# Side-chain swaps in a nanobody against a Bacillota toxin

The target is a toxin from Bacillota, possibly a single domain of it.

Target sequence: MPTTEEIEKYLELVRLFIVEDKVDFIKGSDEKYTLGKLGISITDAFEMVKDLDVKNYYRGPSPDHRYPSQQVWEFGIPEIFEDEIPPHRDLYVKLTFRNTRGDLLMMSFHKARDLITYPYK

Starting nanobody, numbered sequentially along the chain: QVQLVESGGRLVQTGGSLRLSCAASGDLSSIDLMGWFRQAPGKEREFVAAIADFIGFTYYADSVAGRFTISRDNAKNTVALQMNSLKPEDTAIYYCAAGPIRRGRVINVYWGQGTQVTVSS

Co-folded model of the target and the binder:
Amino acid sequence: MPTTEEIEKYLELVRLFIVEDKVDFIKGSDEKYTLGKLGISITDAFEMVKDLDVKNYYRGPSPDHRYPSQQVWEFGIPEIFEDEIPPHRDLYVKLTFRNTRGDLLMMSFHKARDLITYPYK
Amino acid sequence: QVQLVESGGRLVQTGGSLRLSCAASGDLSSIDLMGWFRQAPGKEREFVAAIADFIGFTYYADSVAGRFTISRDNAKNTVALQMNSLKPEDTAIYYCAAGPIRRGRVINVYWGQGTQVTVSS
């Protein structure tokens, strides 16, 4: 499990890539639904990701199942979906830096399907 | 207070290979990102490659992708740029750069003195 310092270093790199607009967003059905439900744009979603900190850390780094050379990091934002019941109220965010594209990909941005735990809350 | 010293620049023929090295010393704990930039006479300095070793992430300018490989040797505190299939347009002064990332920006970027690479036709 990464230290708080390692998570902060990761998040600073995430912020750098968002500021430089070196990002991409996966256009899955859950992600499109989430943007519509929250009434936000993809740019707004990345602004929410810029505000992540150590307390939002859930788990990772873990190898991506499709591209094992890429590592995924998982975060949660509590109580985003007020009309849901626990554990589905939290927003699940999954990120990876893609070596092949040289960018930051938001792989997941949707309501939690399982309980998100926050080791450093 | 980081010092960067490049080496390995020389004259090579088109299609040749060259390996640049950058030795880093000083307070290396403050460095989140290391990389290479280049500047041809009368042109702006341009990004070549970068490495965020702590997450195994490398990325490249489109003009060099597939031909250049950046790597880091933590035991020697060096960053290397392996340049293959060199073209005359790769002729430039190559600069090693490093810095911390704070608030989504590279802060206190350190630069080496540069090493000349000349690719003859």
């Amino acid at each position: 499990m990464p230290t708080t310092e390692e998570i902060e270093k990761y998040l600073e790199l995430v912020r750098l890539f968002i500021v430089e607009d070196k990002v991409d967003f996966i256009k899955g059905s859950d992600e499109k639904y989430t943007l519509g439900k929250l009434g936000i744009s993809i740019t707004d979603a990345f602004e929410m990701v810029k505000d992540l900190d150590v307390k939002n850390y859930y788990r990772g780094p873990s190898p991506d199942h499709r591209y094992p050379s890429q590592q995924v990091w998982e975060f949660g934002i509590p109580e985003i979906f007020e009309d849901e019941i626990p554990p589905h109220r939290d927003l699940y965010v999954k990120l990876t830096f893609r070596n092949t594209r040289g960018d930051l990909l938001m792989m997941s941005f949707h309501k939690a399907r399982d309980l998100i735990t926050y080791p450093y809350k | 207070q980081v010092q960067l010293v490049e080496s390995g620049g020389r004259l090579v023929q088109t299609g040749g290979s060259l390996r640049l090295s950058c030795a880093a010393s000083g307070d290396l704990s403050s460095i989140d990102l290391m990389g290479w930039f280049r500047q041809a006479p009368g042109k702006e300095r341009e990004f070549v490659a970068a490495i965020a070793d702590f997450i195994g992430f490398t990325y490249y300018a489109d003009s060099v992708a597939g031909r250049f490989t950046i790597s880091r040797d933590n035991a020697k505190n060096t960053v290397a740029l392996q340049m293959n299939s060199l073209k005359p347009e790769d002729t430039a002064i190559y600069y090693c750069a490093a810095g911390p990332i704070r608030r989504g920006r590279v802060i206190n970027v350190y630069w080496g003195q540069g090493t000349q690479v000349t690719v003859s036709s």

All structures and binding outcomes described here are computed predictions, not measurements.

## p.Phe54Gly and p.Gly104Val

Nanobody Phe54, in CDR2, lies against target Lys9, Tyr10 and Leu13, while Gly104 in CDR3 makes a backbone hydrogen bond to target Glu12. The double mutant is a much poorer predicted binder, with no reliable placement on the toxin. Losing the ring or crowding the CDR3 backbone could each be responsible.

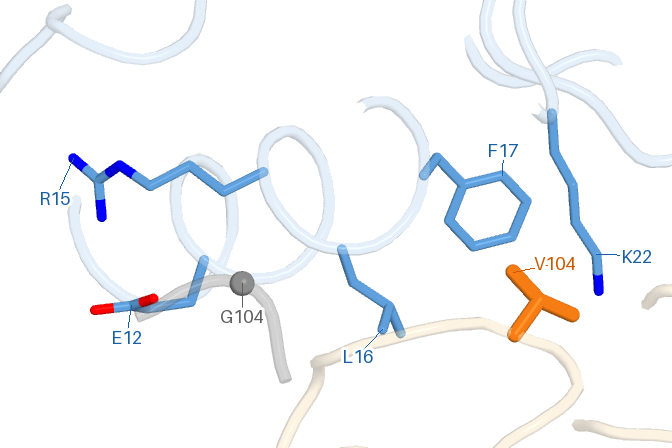
The p.Gly104Val swap overlaid on the baseline pose, with the old residue gray, the new one orange and target residues, including Glu12 and Leu16, blue. Dashes in these pictures mark polar contacts in a single prediction; the description keeps to bonds found in a majority of the models.

## p.Phe57Trp and p.Tyr59Met

In CDR2, Phe57 nestles among target Phe17, Phe97, Arg98, Asn99 and Gly102, and Tyr59 also meets Phe17. Swapping both is expected to hurt badly. No convincing complex emerges, perhaps because tryptophan is too bulky or methionine lacks a flat face for Phe17.

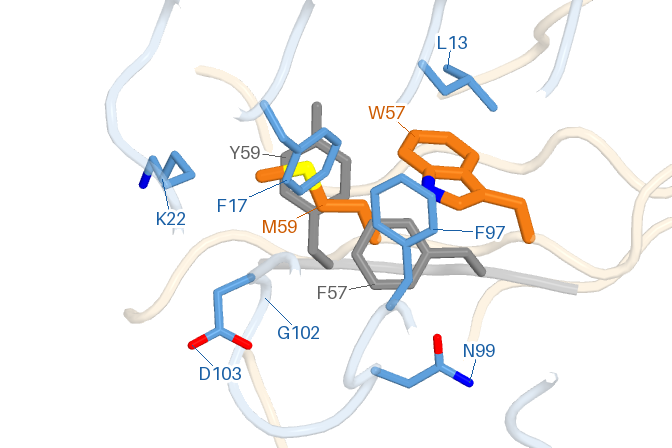
The p.Phe57Trp and p.Tyr59Met swaps near target Phe17, Phe97 and Asn99.

## p.Tyr59Arg and p.Ile101Glu

Tyr59 rests on target Phe17, and Ile101 in CDR3 sits against target Glu12, Leu13 and Leu16. Predicted binding falls sharply, and the pose becomes uncertain. Both swaps bring charge to greasy surfaces, and the glutamate may also repel Glu12.

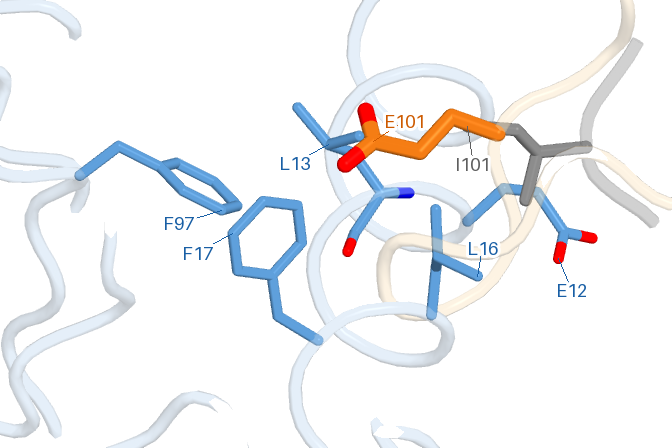
The p.Ile101Glu swap on the baseline pose, beside target Glu12, Leu13 and Leu16.

## p.Ile101Tyr, p.Arg105Leu and p.Val106Pro

All three CDR3 residues face the target helix: Ile101 covers Glu12, Leu13 and Leu16, Arg105 grazes Leu16 and Val19, and Val106 leans on Leu16. This mutant is a far poorer predicted binder and finds no settled orientation. A large ring or a backbone-restricting proline could distort the loop.

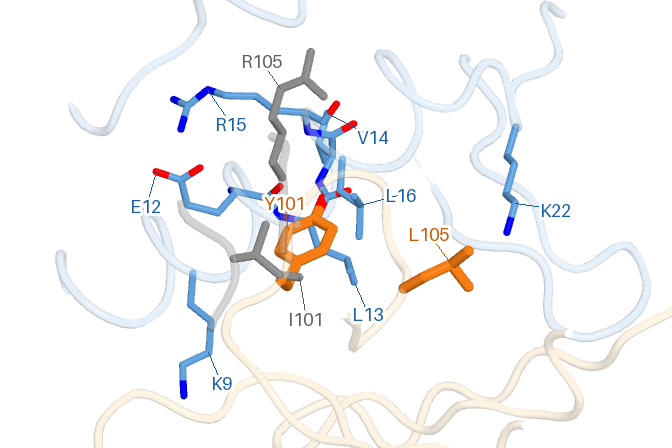
The p.Ile101Tyr and p.Arg105Leu swaps on the baseline pose, near target Glu12, Leu13 and Leu16.

## p.Ile101Arg and p.Arg103Lys

Ile101 again gives up its place by the target leucines, this time with Arg103, which makes a backbone hydrogen bond to target Glu12. The pair is expected to hurt greatly. The new contacts cannot be trusted, but a charge beside those leucines is a plausible cause.

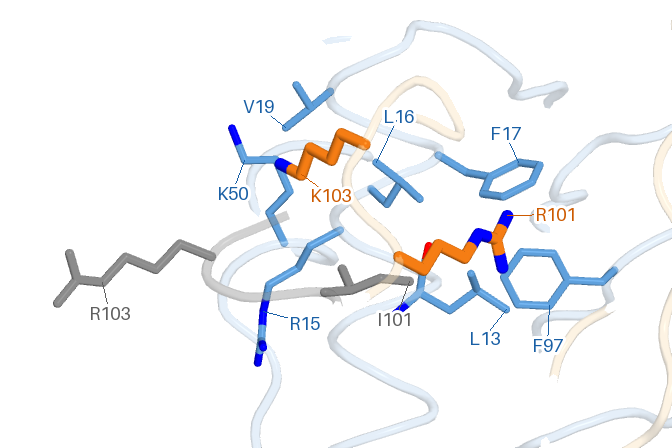
The p.Ile101Arg and p.Arg103Lys swaps on the baseline pose, near target Leu13, Arg15 and Leu16.

## p.Asp32Thr

Asp32 in CDR1 touches target Lys9 and forms a salt bridge with it. The threonine mutant is a better predicted binder and becomes the baseline. Thr32 contacts target Leu13, and the nanobody's Leu33 now does too. Covering that leucine apparently outweighs the salt bridge, which may be worth little in competition with water.

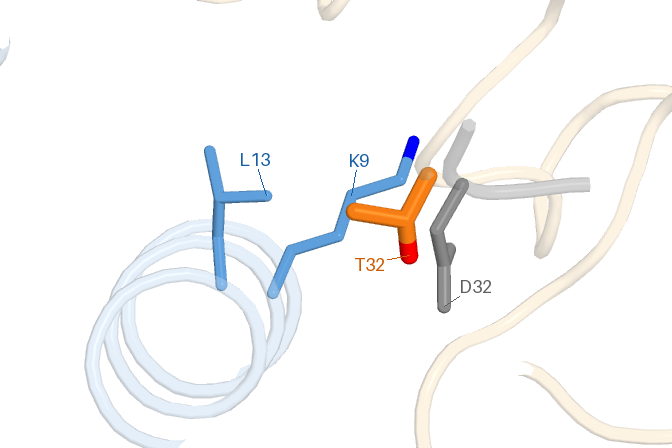
The p.Asp32Thr swap with target Lys9 and Leu13.

## p.Ser29Trp and p.Leu33Phe

In CDR1, Ser29 has a backbone hydrogen bond to target Lys9, and Leu33 has its new contact with target Leu13. Making both aromatic gives a much poorer predicted binder without a dependable pose. The loop may lack room for one or both rings.

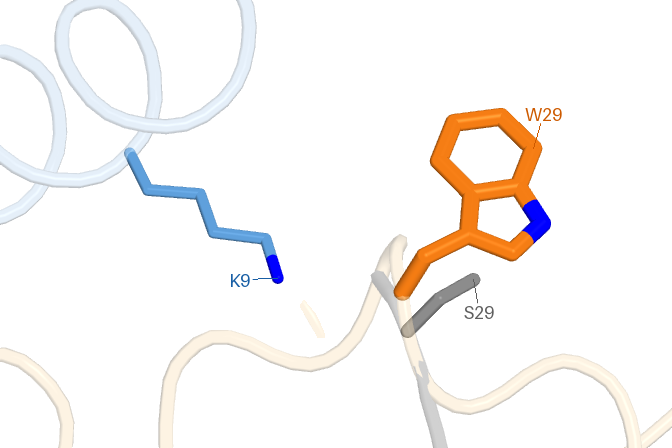
The p.Ser29Trp swap beside target Lys9.

## p.Arg103Thr

Here Arg103, with its backbone hydrogen bond to target Glu12, changes alone. The swap is expected to hurt severely. Thr103 keeps no lasting contact with the toxin, suggesting that a side chain branched close to the backbone disfavors the conformation that bond needs.

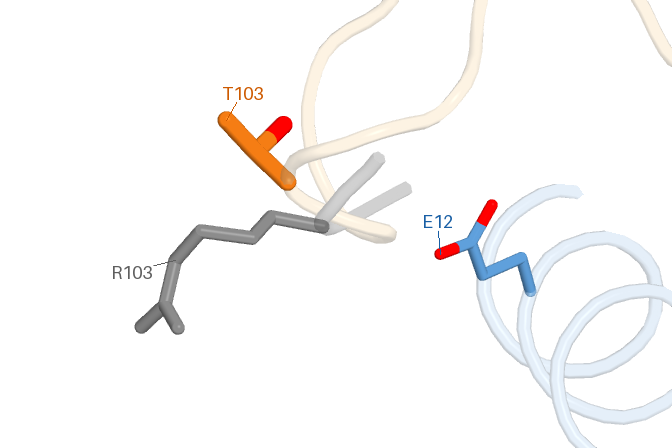
The p.Arg103Thr swap beside target Glu12.

## p.Phe57Tyr, p.Tyr59Gln and p.Ile101Val

Phe57 and Tyr59 share target Phe17, with Phe57 also reaching Phe97 through Asn99 and Gly102; Ile101 lies on the target helix. Predicted binding is far weaker.

Tyr57 contacts target Leu13, Phe17 and Phe97, Gln59 only brushes Gly102, and Val101 retains the isoleucine's partners. Elsewhere, Phe54 trades target Tyr10 for Glu6, Leu33 leaves target Leu13, and Arg103 loses its bond to target Glu12. The CDR2 swaps look the likelier cause, though neither is isolated.

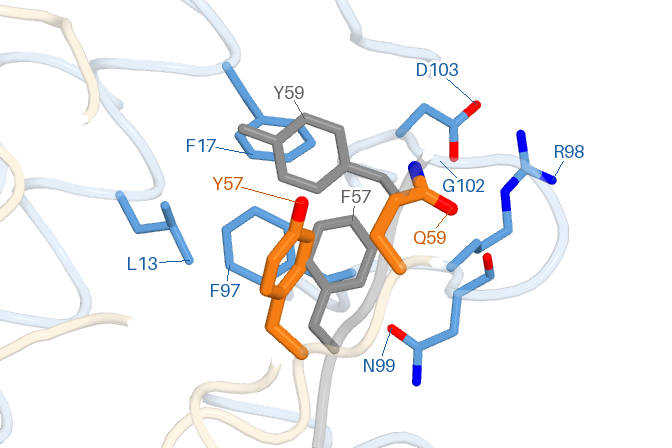
The p.Phe57Tyr and p.Tyr59Gln swaps among target Leu13, Phe17, Phe97 and Gly102.

## p.Phe57Met

Only Phe57 changes, in its niche between target Phe17, Phe97 and the Asn99 loop. Methionine makes a much poorer predicted binder, with no well-defined docking. Hydrophobicity alone seems insufficient; the niche probably needs the ring's rigid shape.

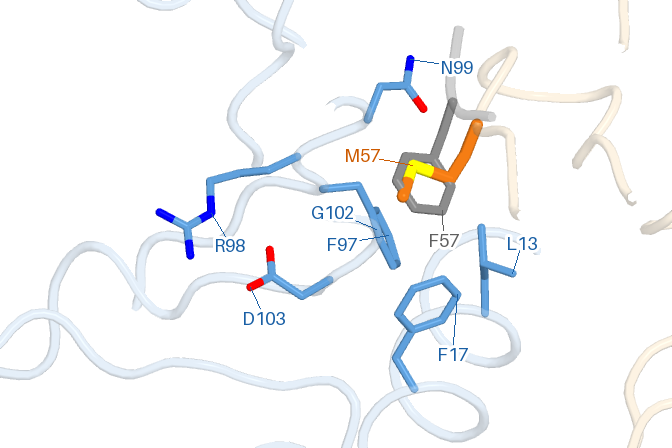
The p.Phe57Met swap near target Phe17, Phe97 and Asn99.

## p.Ile101Val and p.Arg105Lys

Ile101 contacts target Glu12, Leu13 and Leu16, while Arg105 just reaches Leu16. Together these swaps are expected to help, and both join the baseline. Val101 keeps target Glu12 and Leu16 but releases Leu13, and Lys105 stays peripheral. The contacts do not explain the gain.

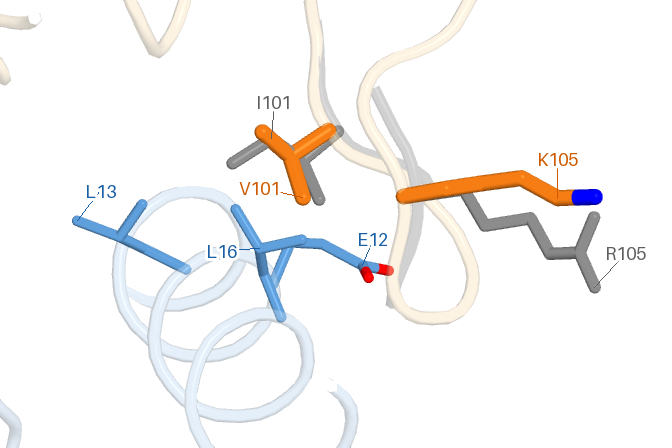
The p.Ile101Val and p.Arg105Lys swaps with target Glu12, Leu13 and Leu16.

## p.Thr58Ser

Thr58 in CDR2 holds target Asn99 through backbone and side-chain hydrogen bonding. Serine yields a better predicted binder and is carried forward. Only the backbone bond remains, so the contacts offer no clear reason; removing the methyl group might let the backbone settle more comfortably.

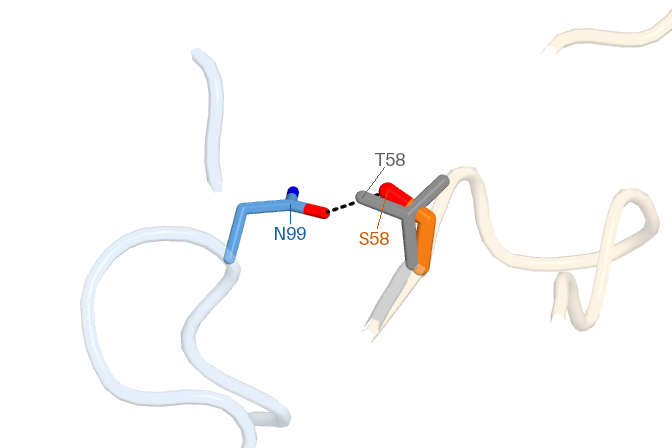
The p.Thr58Ser swap beside target Asn99.

## p.Val101Ile, p.Arg102Pro and p.Arg103Gln

All three CDR3 residues meet target Glu12: Val101 presses on it and Leu16, Arg102 skims it, and Arg103 supplies the backbone bond. The mutant is a poorer predicted binder.

Pro102 gains target Leu16 and Glu20, but Ile101 only grazes Leu16, Gln103 disengages, and Thr32 loses target Leu13. Proline may reshape the loop at its neighbors' expense.

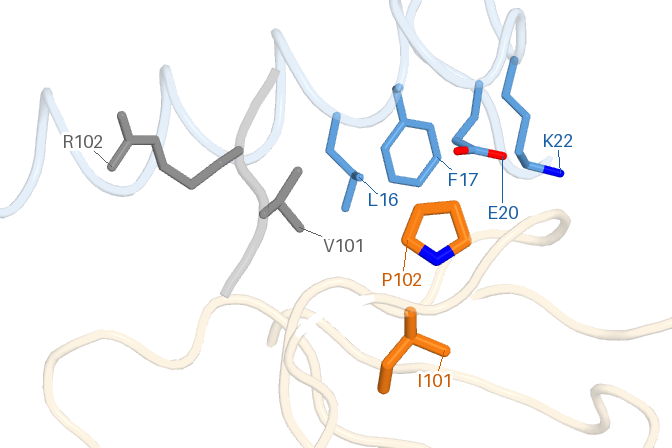
The p.Val101Ile and p.Arg102Pro swaps near target Leu16 and Glu20, with the baseline overlaid on the mutant's pose.

## p.Ser30Gly, p.Arg103Gly and p.Ile107Val

Ser30 in CDR1 lightly touches target Lys9; in CDR3, Arg103 bonds to target Glu12 and Ile107 has no persistent partner on the toxin. The combination is expected to help, and all three swaps enter the baseline.

Gly103 preserves the backbone bond, while Gly30 and Val107 make no stable target contact. That bond evidently does without the arginine side chain. Glycine may ease the loop geometry, but no single swap can be credited.

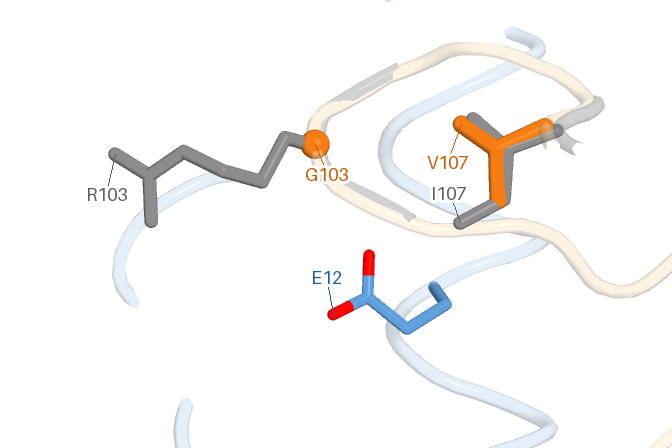
The p.Arg103Gly and p.Ile107Val swaps with target Glu12.

## p.Phe54Tyr and p.Ile55His

In CDR2, Phe54 lies on target Lys9 and Tyr10, and Ile55 tucks between target Tyr10, Leu13 and Phe97. The result is a far poorer predicted binder whose position is unresolved. Both swaps add polarity, and histidine in that hydrophobic cluster seems especially costly.

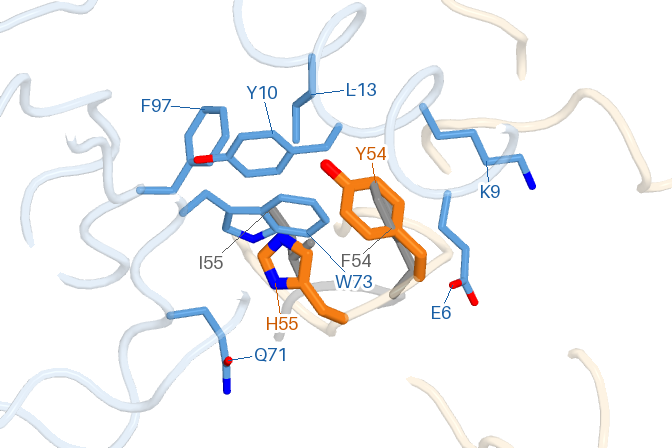
The p.Phe54Tyr and p.Ile55His swaps near target Lys9, Tyr10, Leu13 and Phe97.

## p.Phe57Leu

Phe57 still spans target Phe17, Phe97, Arg98, Asn99 and Gly102. Leucine is expected to hurt a great deal. It keeps the two target phenylalanines but misses the rest; Tyr59 also loses a contact with target Gly102, although Ser29 gains a backbone bond to target Lys9. Leucine probably cannot fill the niche out to the loop.

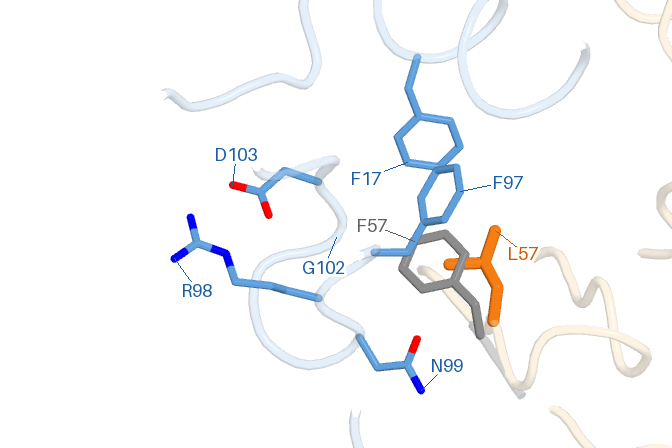
The p.Phe57Leu swap among target Phe17, Phe97, Asn99 and Gly102.

## The resulting design

The best design carries p.Ser30Gly, p.Asp32Thr, p.Thr58Ser, p.Ile101Val, p.Arg103Gly, p.Arg105Lys and p.Ile107Val. It is a far better predicted binder than the starting nanobody, with a confidently modelled interface.

Final sequence: QVQLVESGGRLVQTGGSLRLSCAASGDLSGITLMGWFRQAPGKEREFVAAIADFIGFSYYADSVAGRFTISRDNAKNTVALQMNSLKPEDTAIYYCAAGPVRGGKVVNVYWGQGTQVTVSS

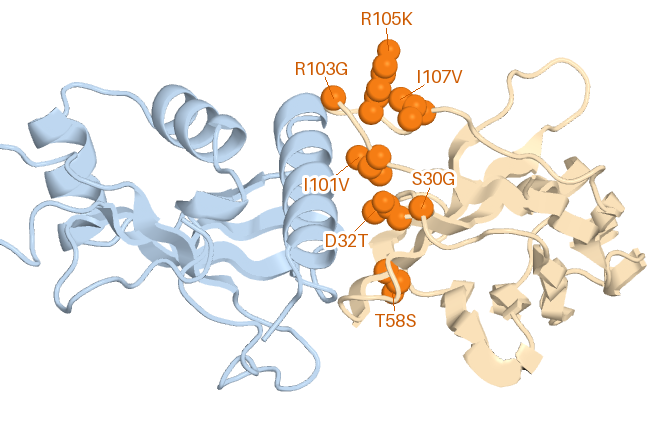
The final complex, with the target pale blue, the nanobody pale orange and side chains that differ from the start as orange spheres.

## What this target wants

The predictions favor closely fitted hydrophobic side chains in CDR2. The clearest case is Phe57, bridging target Phe17, Phe97 and the Asn99 loop, where neither leucine nor methionine substitutes. They also favor keeping Phe54 on target Tyr10, Ile55 on Leu13 and Tyr59 on Phe17, with a small aliphatic residue at nanobody position 101 against target Leu16, although that evidence comes from combined swaps.

In CDR1, neutral threonine is preferred to aspartate at position 32; in the final model it rests on target Lys9 while Leu33 covers target Leu13. Backbone hydrogen bonds complete the interface, from Ile31 to target Lys9, Gly56 and Ser58 to target Asn99, and Gly103 to target Glu12. Small residues suit positions 58 and 103.

The predictions argue against replacing Phe57 or putting threonine at 103 and, less certainly, against adding charge or polarity over the hydrophobic patch, or bulky rings and prolines at the tested loop positions.